User: The target is a DUF5619 domain-containing protein from Desulfomonile tiedjei.

Target sequence: MADPRRITREMLHRPIDVHVNGVSLNLKNAKVIADEKALEFSSNPILLAWFEKKTGRHSPNIVYGAQEKPSWLVYAQFRGGSISVNINNEEYVFIYRSGEHTPYQLP

Starting minibinder: QGEEDAAAENALYSEDEANYEIADMIIFQLENPRKLGKISPAAIEEIVDEAVEEARSQDFDYDIDTVERYLRQEGLSDEIVEAVVARLRAAQ

In silico complex, binder last:
């Protein structure tokens, strides 16, 4: 339980908890669920990062200094990851930026 | 790694998301305190190479001209953008 490589809910920024029963989740169907939830918070959610607990797989797989949080979480936070969808207590985590507020666009 | 697994993972990011992700990874690393000191040509090459390696592992289909536009929109200097783009083209 105290494995520092494990993701805890406390590491996530303002997580949106989703609980799914009676379905065996995989990355593909978890993503569909996460997309539907993210659309409640942005009309154009842009995927920044994801994590799958049972395999330890995640994206992006980048290196960023020594710290308590995984680098993909730090990355998502720095790049505006305001929508964090947490499925079944970190079984799957998907983090999105809102495309409505992008630094590449001016009003 | 089977083809089925790779194909499923590749479907997670759209073309636009892949272009943003490449630009975002480069920008994130340009602000990385572990790259201490000034941004040198060697540091830029390392940053770009890491982003390209991640793009290859995710099988991203990205467009360098679009990535360049995103980098300029972030307000990076012309010198930095030109170095990044040159390395992207060289790394394929």
């Amino acid at each position: 339980m105290a494995d520092p490589r494990r993701i805890t809910r406390e590491m996530l920024h303002r997580p949106i908890d989703v609980h799914v029963n009676g379905v065996s989740l995989n990355l593909k169907n978890a993503k569909v669920i996460a997309d539907e939830k993210a659309l409640e918070f942005s009309s154009n959610p842009i995927l920044l990062a994801w994590f799958e607990k049972k395999t330890g797989r995640h994206s992006p797989n980048i290196v960023y200094g020594a710290q308590e949080k995984p680098s993909w979480l730090v990355y998502a936070q720095f790049r505006g990851g305001s929508i964090s969808v947490n499925i079944n207590n970190e079984e799957y985590v998907f983090i999105y930026r809102s495309g409505e507020h992008t630094p590449y666009q001016l009003p | 790694q089977g083809e089925e697994d790779a194909a499923a993972e590749n479907a997670l990011y759209s073309e636009d998301e892949a272009n943003y992700e490449i630009a975002d990874m480069i920008i994130f690393q340009l602000e990385n305190p572990r790259k201490l000191g000034k941004i040198s040509p060697a540091a830029i090459e390392e940053i770009v190479d890491e982003a390209v390696e991640e793009a290859r592992s995710q099988d991203f289909d990205y467009d360098i001209d679009t990535v360049e536009r995103y980098l300029r929109q972030e307000g990076l200097s012309d010198e930095i953008v030109e170095a990044v783009v040159a390395r992207l083209r060289a790394a394929q």

All structures and binding changes here are computed predictions rather than experimental observations.

True or false: the binder's P33E variant would outperform the starting design.

Expert: False, it is predicted to underperform. Pro33, in the binder's first helix, rests against target Tyr64, and with glutamate no reliable binding arrangement emerges. Losing that nonpolar contact may be the cost.

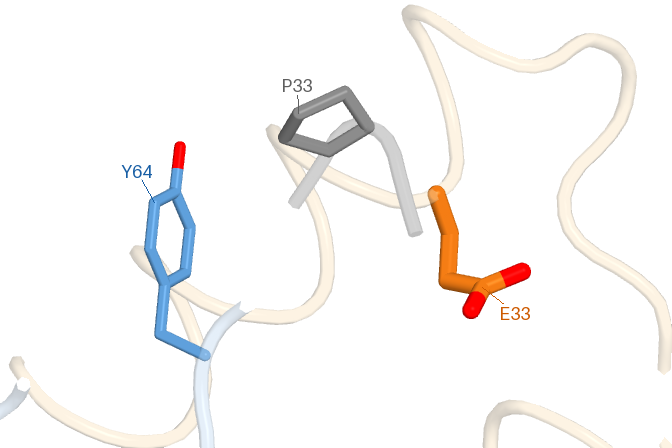
P33E overlaid on the earlier complex near target Tyr64, with the old side chain gray, the new one orange and target residues blue. The close-ups each come from a single predicted structure, whose polar contacts are dashed; the description keeps to bonds found in a majority of the models.

User: Is it correct to say that F28M outperforms the parent sequence?

Expert: Incorrect; predicted binding is far worse. Binder Phe28 sits among target Ile62, Tyr64, Val74, Tyr75 and Phe78, whereas the methionine design cannot be placed with confidence. This ring-rich patch probably prefers a flat ring to a flexible chain.

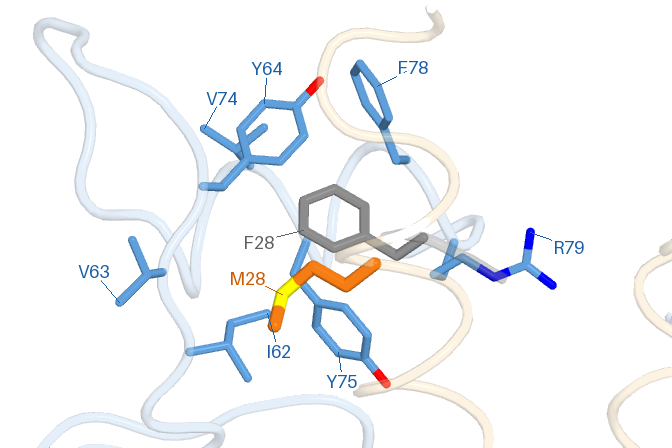
F28M overlaid on the earlier complex, with target Ile62, Tyr64, Tyr75 and Phe78.

User: State whether E54K is favourable or unfavourable for binding.

Expert: Strongly unfavourable, as modelled. Glu54, in the binder's second helix, lies against target Pro60 and Asn61 and hydrogen-bonds to the latter's backbone. Lysine cannot accept a hydrogen bond, which may be why the docking becomes uncertain.

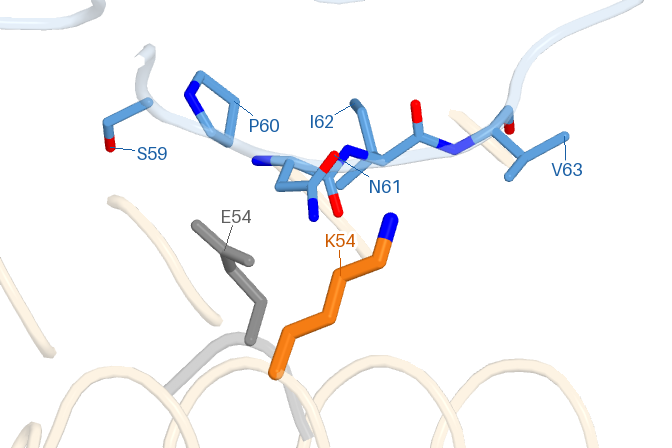
E54K overlaid on the earlier complex, with target Ser59, Pro60 and Asn61.

User: True or false: D24Y/R34T would outperform the parent sequence.

Expert: False, it is expected to fall far behind. Binder Asp24 forms salt bridges with target Arg79 and Arg97, while binder Arg34 only grazes the target's Tyr64 loop. The variant has no dependable placement. Losing the salt bridges is a plausible cause, but the mutations' effects cannot be separated.

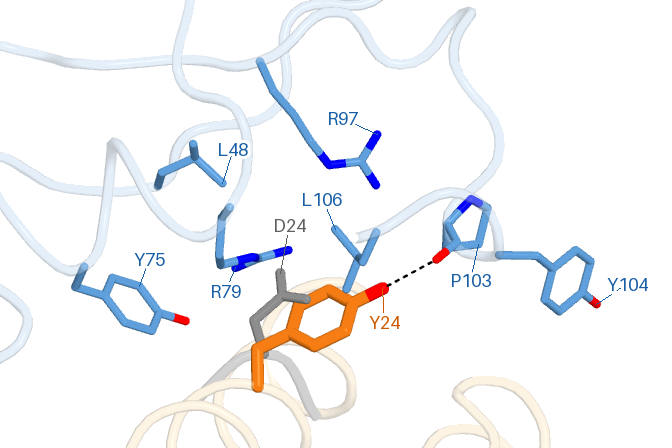
D24Y with target Tyr75, Arg79 and Arg97.

User: Is it correct that E17R/D24N outperforms the parent sequence?

Expert: Incorrect; it is predicted to do much worse. Binder Glu17 touches target Ile46 and Leu47 and hydrogen-bonds to the Leu47 backbone. Arginine reverses its charge, while asparagine removes the charge facing the target's arginines. Either could explain why the complex is left undefined.

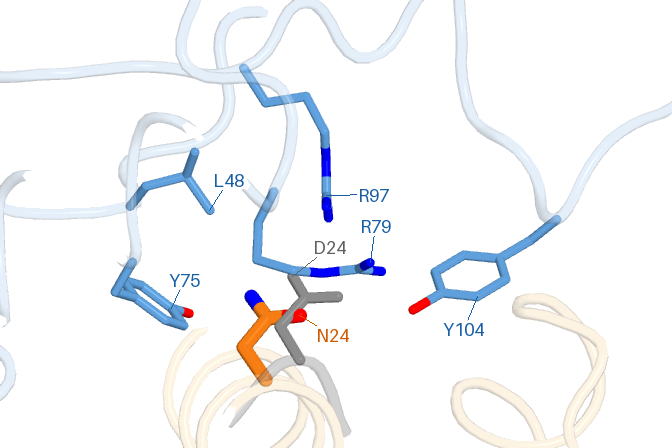
D24N overlaid on the earlier complex, with target Tyr75, Arg79 and Arg97.

User: Is F28Y favourable or unfavourable?

Expert: Favourable in the prediction, so this becomes the parent sequence. Binder Tyr28 keeps the ring against target Ile62, Tyr64, Tyr75 and Phe78, exchanging Val74 for Arg79. A ring with a polar tip may suit this partly charged patch. Elsewhere, binder Glu31 gains a salt bridge to target Arg79 and the backbone of binder Met25 hydrogen-bonds to target Tyr75, though binder Glu17 releases target Ile46 and Leu47.

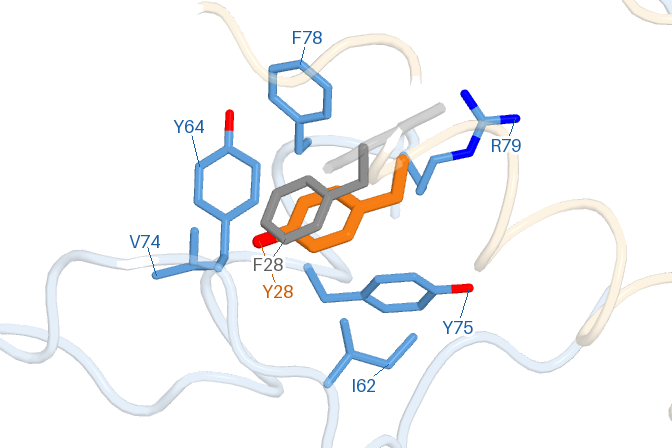
F28Y with target Ile62, Tyr64, Tyr75, Phe78 and Arg79.

User: True or false: adding Q58K would improve binding.

Expert: False, computed binding is far poorer. Gln58, in the binder's second helix, only brushes target Trp50, His58, Ser59 and Asn61, yet lysine leaves no convincing complex. Such faint contacts do not explain the loss.

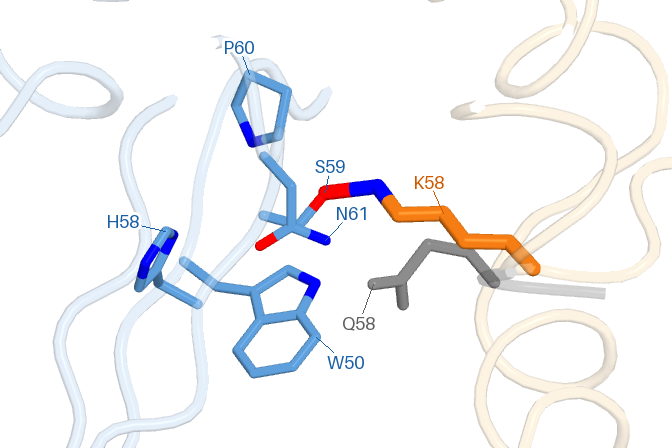
Q58K with target Trp50, His58, Ser59 and Asn61.

User: Is it correct that D24K/E74Y outperforms the parent sequence?

Expert: Incorrect; it is predicted to underperform badly. The binder's Asp24 and its third-helix Glu74 both form salt bridges with target Arg79 and Arg97. Removing both acids and adding a positive charge probably disrupts that pairing, and no clear binding mode remains.

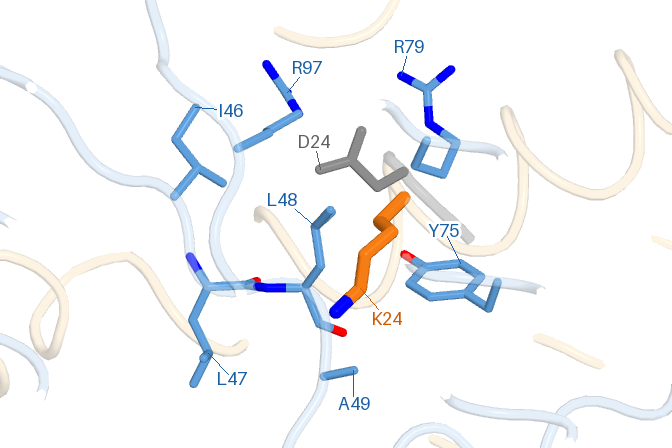
D24K overlaid on the earlier complex, with target Leu48, Arg79 and Arg97.

User: State whether E21Q/D24S is favourable or unfavourable.

Expert: Favourable, as modelled, and both mutations join the parent sequence. Binder Gln21 keeps the hydrogen bond to target Tyr75 and adds another to the target's Leu48 backbone, plausibly because an amide can donate as well as accept. Binder Ser24 trades the salt bridges for hydrogen bonds to target Tyr75 and Arg79. Binder Glu31 also loses its salt bridge, but binder Tyr20 now hydrogen-bonds to target Arg79 and Arg97. This neutral network may more than compensate, though neither mutation can be credited alone.

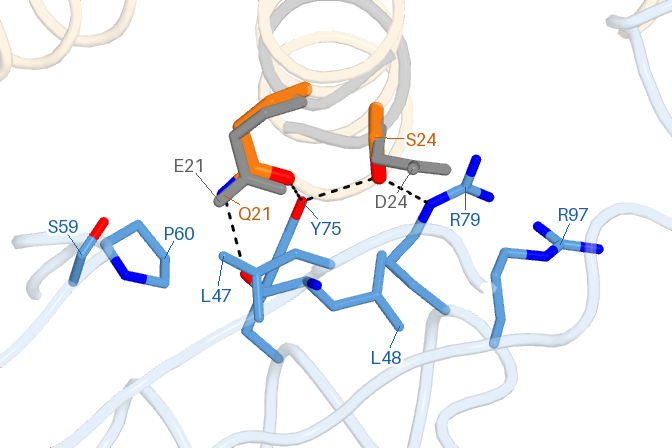
E21Q/D24S with target Leu48, Tyr75, Arg79 and Arg97.

User: True or false: S24G/M25A would outperform the parent sequence.

Expert: False, it is expected to do far worse. Glycine removes binder Ser24's hydroxyl, and alanine shortens binder Met25, which covers target Pro60, Ile62 and Tyr75. The design has no settled position. Lost hydrogen bonds, lost packing and a looser helix could all contribute.

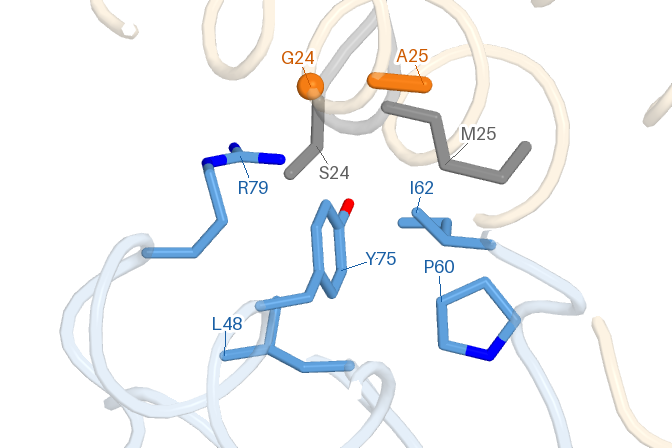
S24G/M25A with target Pro60, Ile62, Tyr75 and Arg79.

User: Is it correct that S24Y outperforms the parent sequence?

Expert: Incorrect; predicted binding drops sharply. Binder Ser24 hydrogen-bonds to target Tyr75 and Arg79, while the tyrosine design cannot be reliably docked. Tyrosine also carries a hydroxyl, but is probably too bulky here.

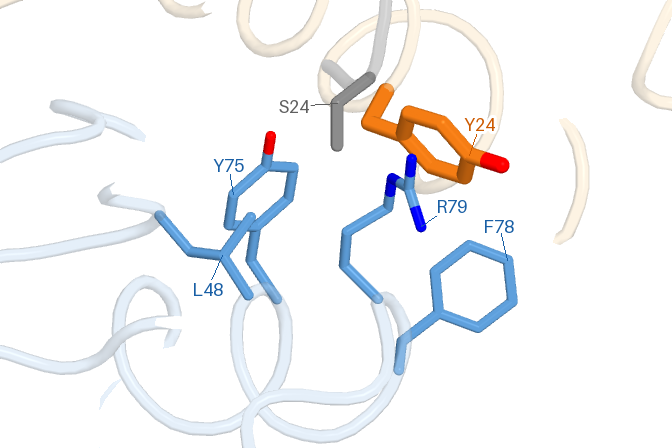
S24Y with target Leu48, Tyr75, Phe78 and Arg79.

User: Is Y20G favourable or unfavourable?

Expert: Strongly unfavourable in the prediction. Binder Tyr20 lies against target Ile46, Arg97, Pro103 and Tyr104 and hydrogen-bonds to Arg79 and Arg97. Glycine keeps no lasting contact, and binder Tyr13 and Ile27 lose packing too, suggesting that Tyr20 anchors the first helix.

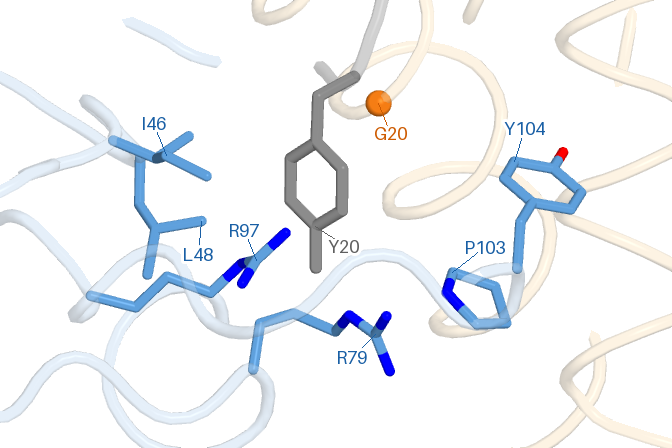
Y20G with target Ile46, Arg79, Arg97, Pro103 and Tyr104.

User: True or false: N32Y would outperform the parent sequence.

Expert: False, it is predicted to be much weaker. Binder Asn32 skims target Tyr64, whereas tyrosine reaches target Val74 and Phe78. Binder Gln29 gains contact with target Tyr64, and binder Tyr20 loses target Pro103. These changes do not readily explain the drop: added packing need not help.

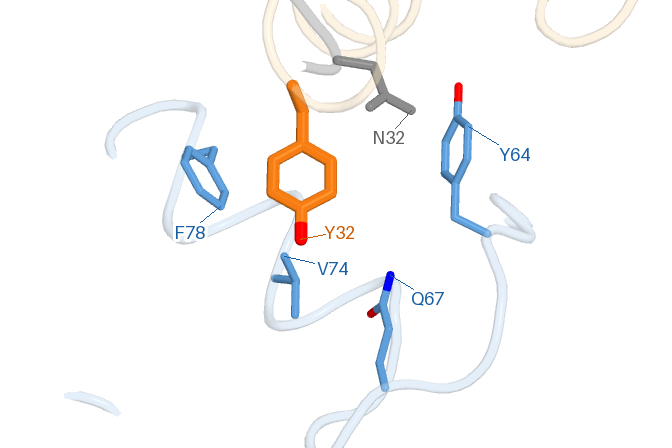
N32Y with target Tyr64, Val74 and Phe78.

User: Is it correct that Q29R/K35R outperforms the parent sequence?

Expert: Incorrect; predicted performance is on par, so neither mutation is kept. Binder Gln29 hardly reaches target Ile62, and arginine leans on target Tyr64 without evident benefit. Binder position 35 makes no steady contact with either side chain.

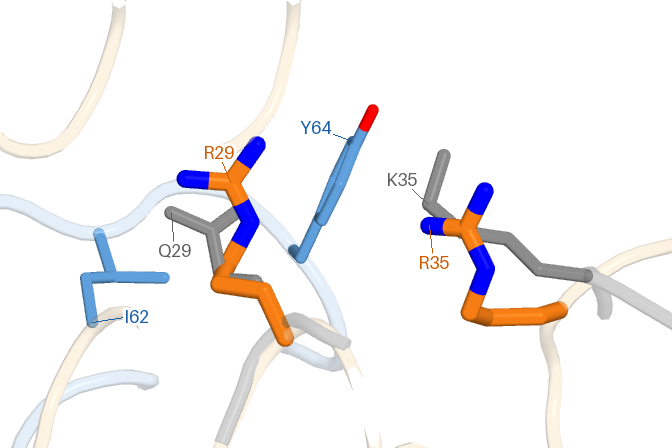
Q29R/K35R with target Ile62 and Tyr64.

User: State whether Y28I is favourable or unfavourable.

Expert: Strongly unfavourable, as computed. Binder Ile28 still meets target Tyr75, Phe78 and Arg79, and swaps Ile62 for Tyr64. Together with the methionine result, this suggests that the site needs an aromatic ring, beyond simple hydrophobicity.

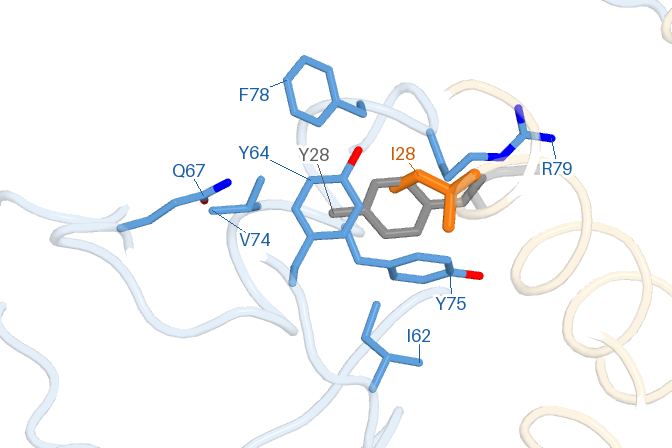
Y28I with target Ile62, Tyr64, Tyr75, Phe78 and Arg79.

User: True or false: P33E, made on the current parent sequence, would outperform it.

Expert: True, it is predicted to outperform it and is carried forward. Neither proline nor glutamate holds a target contact here, and binder Tyr13 and Gln21 lose packing against target Trp50 and Tyr75, respectively, so contacts do not explain the gain. The same mutation hurts the starting design, perhaps because there the proline has a contact with target Tyr64 to lose.

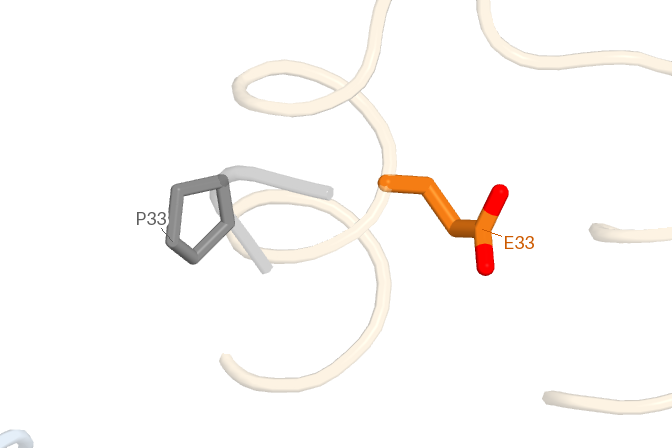
P33E with the old binder overlaid on the new complex, and no target residue near enough to draw.

User: Is it correct that Y13K outperforms the parent sequence?

Expert: Incorrect; modelled binding is far worse. Tyr13, in a binder loop, hydrogen-bonds to target Trp50 and Ser59. With lysine the binder's placement is doubtful, possibly because a flexible, charged chain cannot replace a hydroxyl held on a rigid ring.

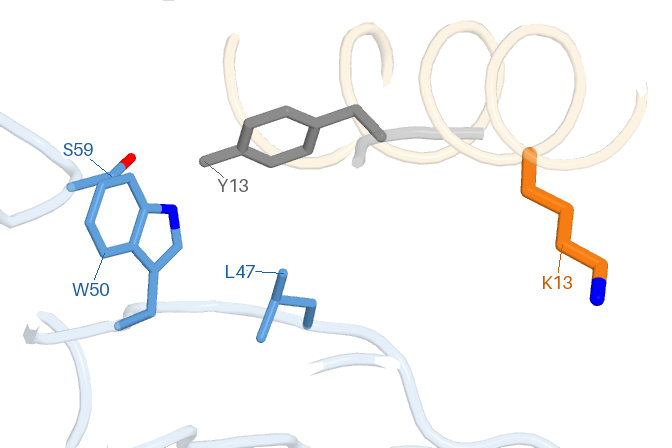
Y13K overlaid on the earlier complex, with target Leu47, Trp50 and Ser59.

User: Is Y20F favourable or unfavourable?

Expert: Strongly unfavourable in the prediction. Binder Phe20 still touches target Ile46 and Arg97 and adds Leu48, but the hydrogen bonds to target Arg79 and Arg97 vanish. Since only the hydroxyl is removed, those bonds probably matter greatly, although the contacts of binder Tyr13 and Glu17 also shift.

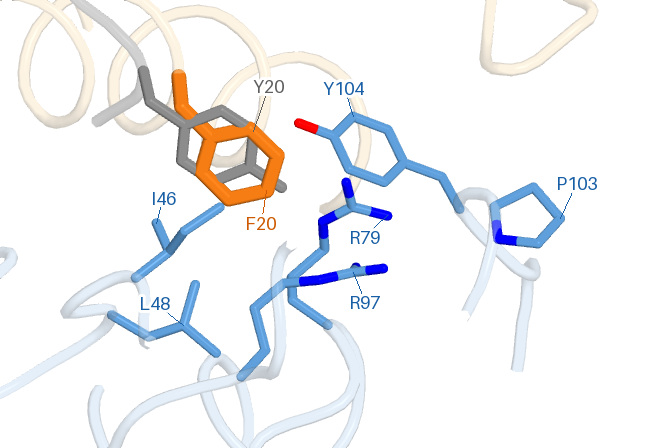
Y20F with target Ile46, Leu48, Arg79 and Arg97.

User: True or false: L12I/E50Q would outperform the parent sequence.

Expert: False, the two are expected to tie, and the parent sequence stays. Binder Ile12 keeps leucine's contacts with target Leu27 and Lys31, trades Trp50 for Lys28 and adds a backbone hydrogen bond to Lys31. Binder Gln50 hydrogen-bonds to the target's Val63 backbone just as glutamate does. These conservative mutations appear to preserve each position's role.

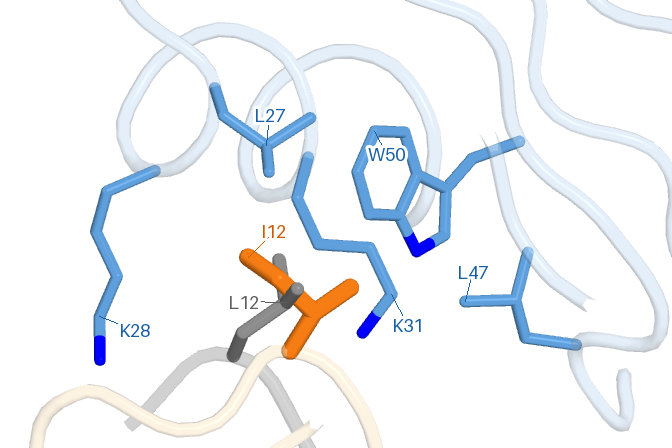
L12I with target Leu27, Lys28, Lys31 and Trp50.

User: Which design is best overall, and what does this target want from a binder?

Expert: The best carries E21Q/D24S/F28Y/P33E and is predicted to bind far better than the start, with a confidently modelled interface.

Final sequence: QGEEDAAAENALYSEDEANYQIASMIIYQLENERKLGKISPAAIEEIVDEAVEEARSQDFDYDIDTVERYLRQEGLSDEIVEAVVARLRAAQ

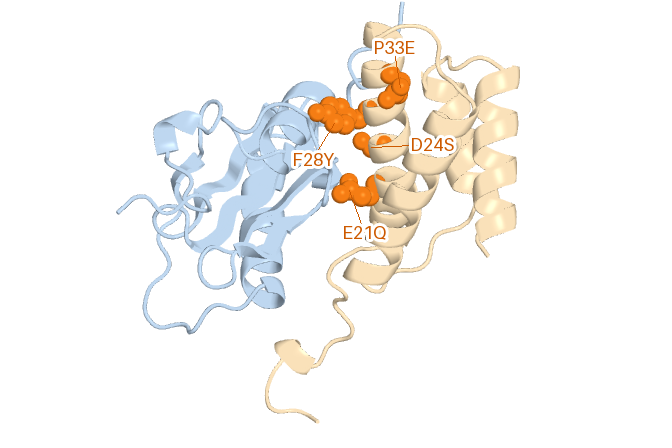
The whole final complex, with the target pale blue, the binder pale orange and the E21Q/D24S/F28Y/P33E side chains as orange spheres.

The predictions favour an interface built mainly on the binder's first helix. Position 28 needs an aromatic ring, preferably tyrosine, against target Ile62, Tyr75 and Phe78, with binder Met25 packing nearby. Position 20 needs tyrosine, whose hydroxyl reaches target Arg79 and Arg97. Between them, glutamine at 21 and a small polar serine at 24 together do better than the original acids. Support comes from binder Tyr13 at target Trp50 and Ser59, binder Glu54 at target Ser59 to Asn61, and binder Glu74 paired with target Arg79.

The predictions disfavour methionine or isoleucine at binder position 28, losing the hydroxyl at 20, tyrosine at 24 or 32, trimming 24 and 25 together, and lysine at 13, 54 or 58. Positions 12, 29, 35 and 50 tolerate the paired mutations tried, while the value of glutamate at 33 depends on the rest of the sequence.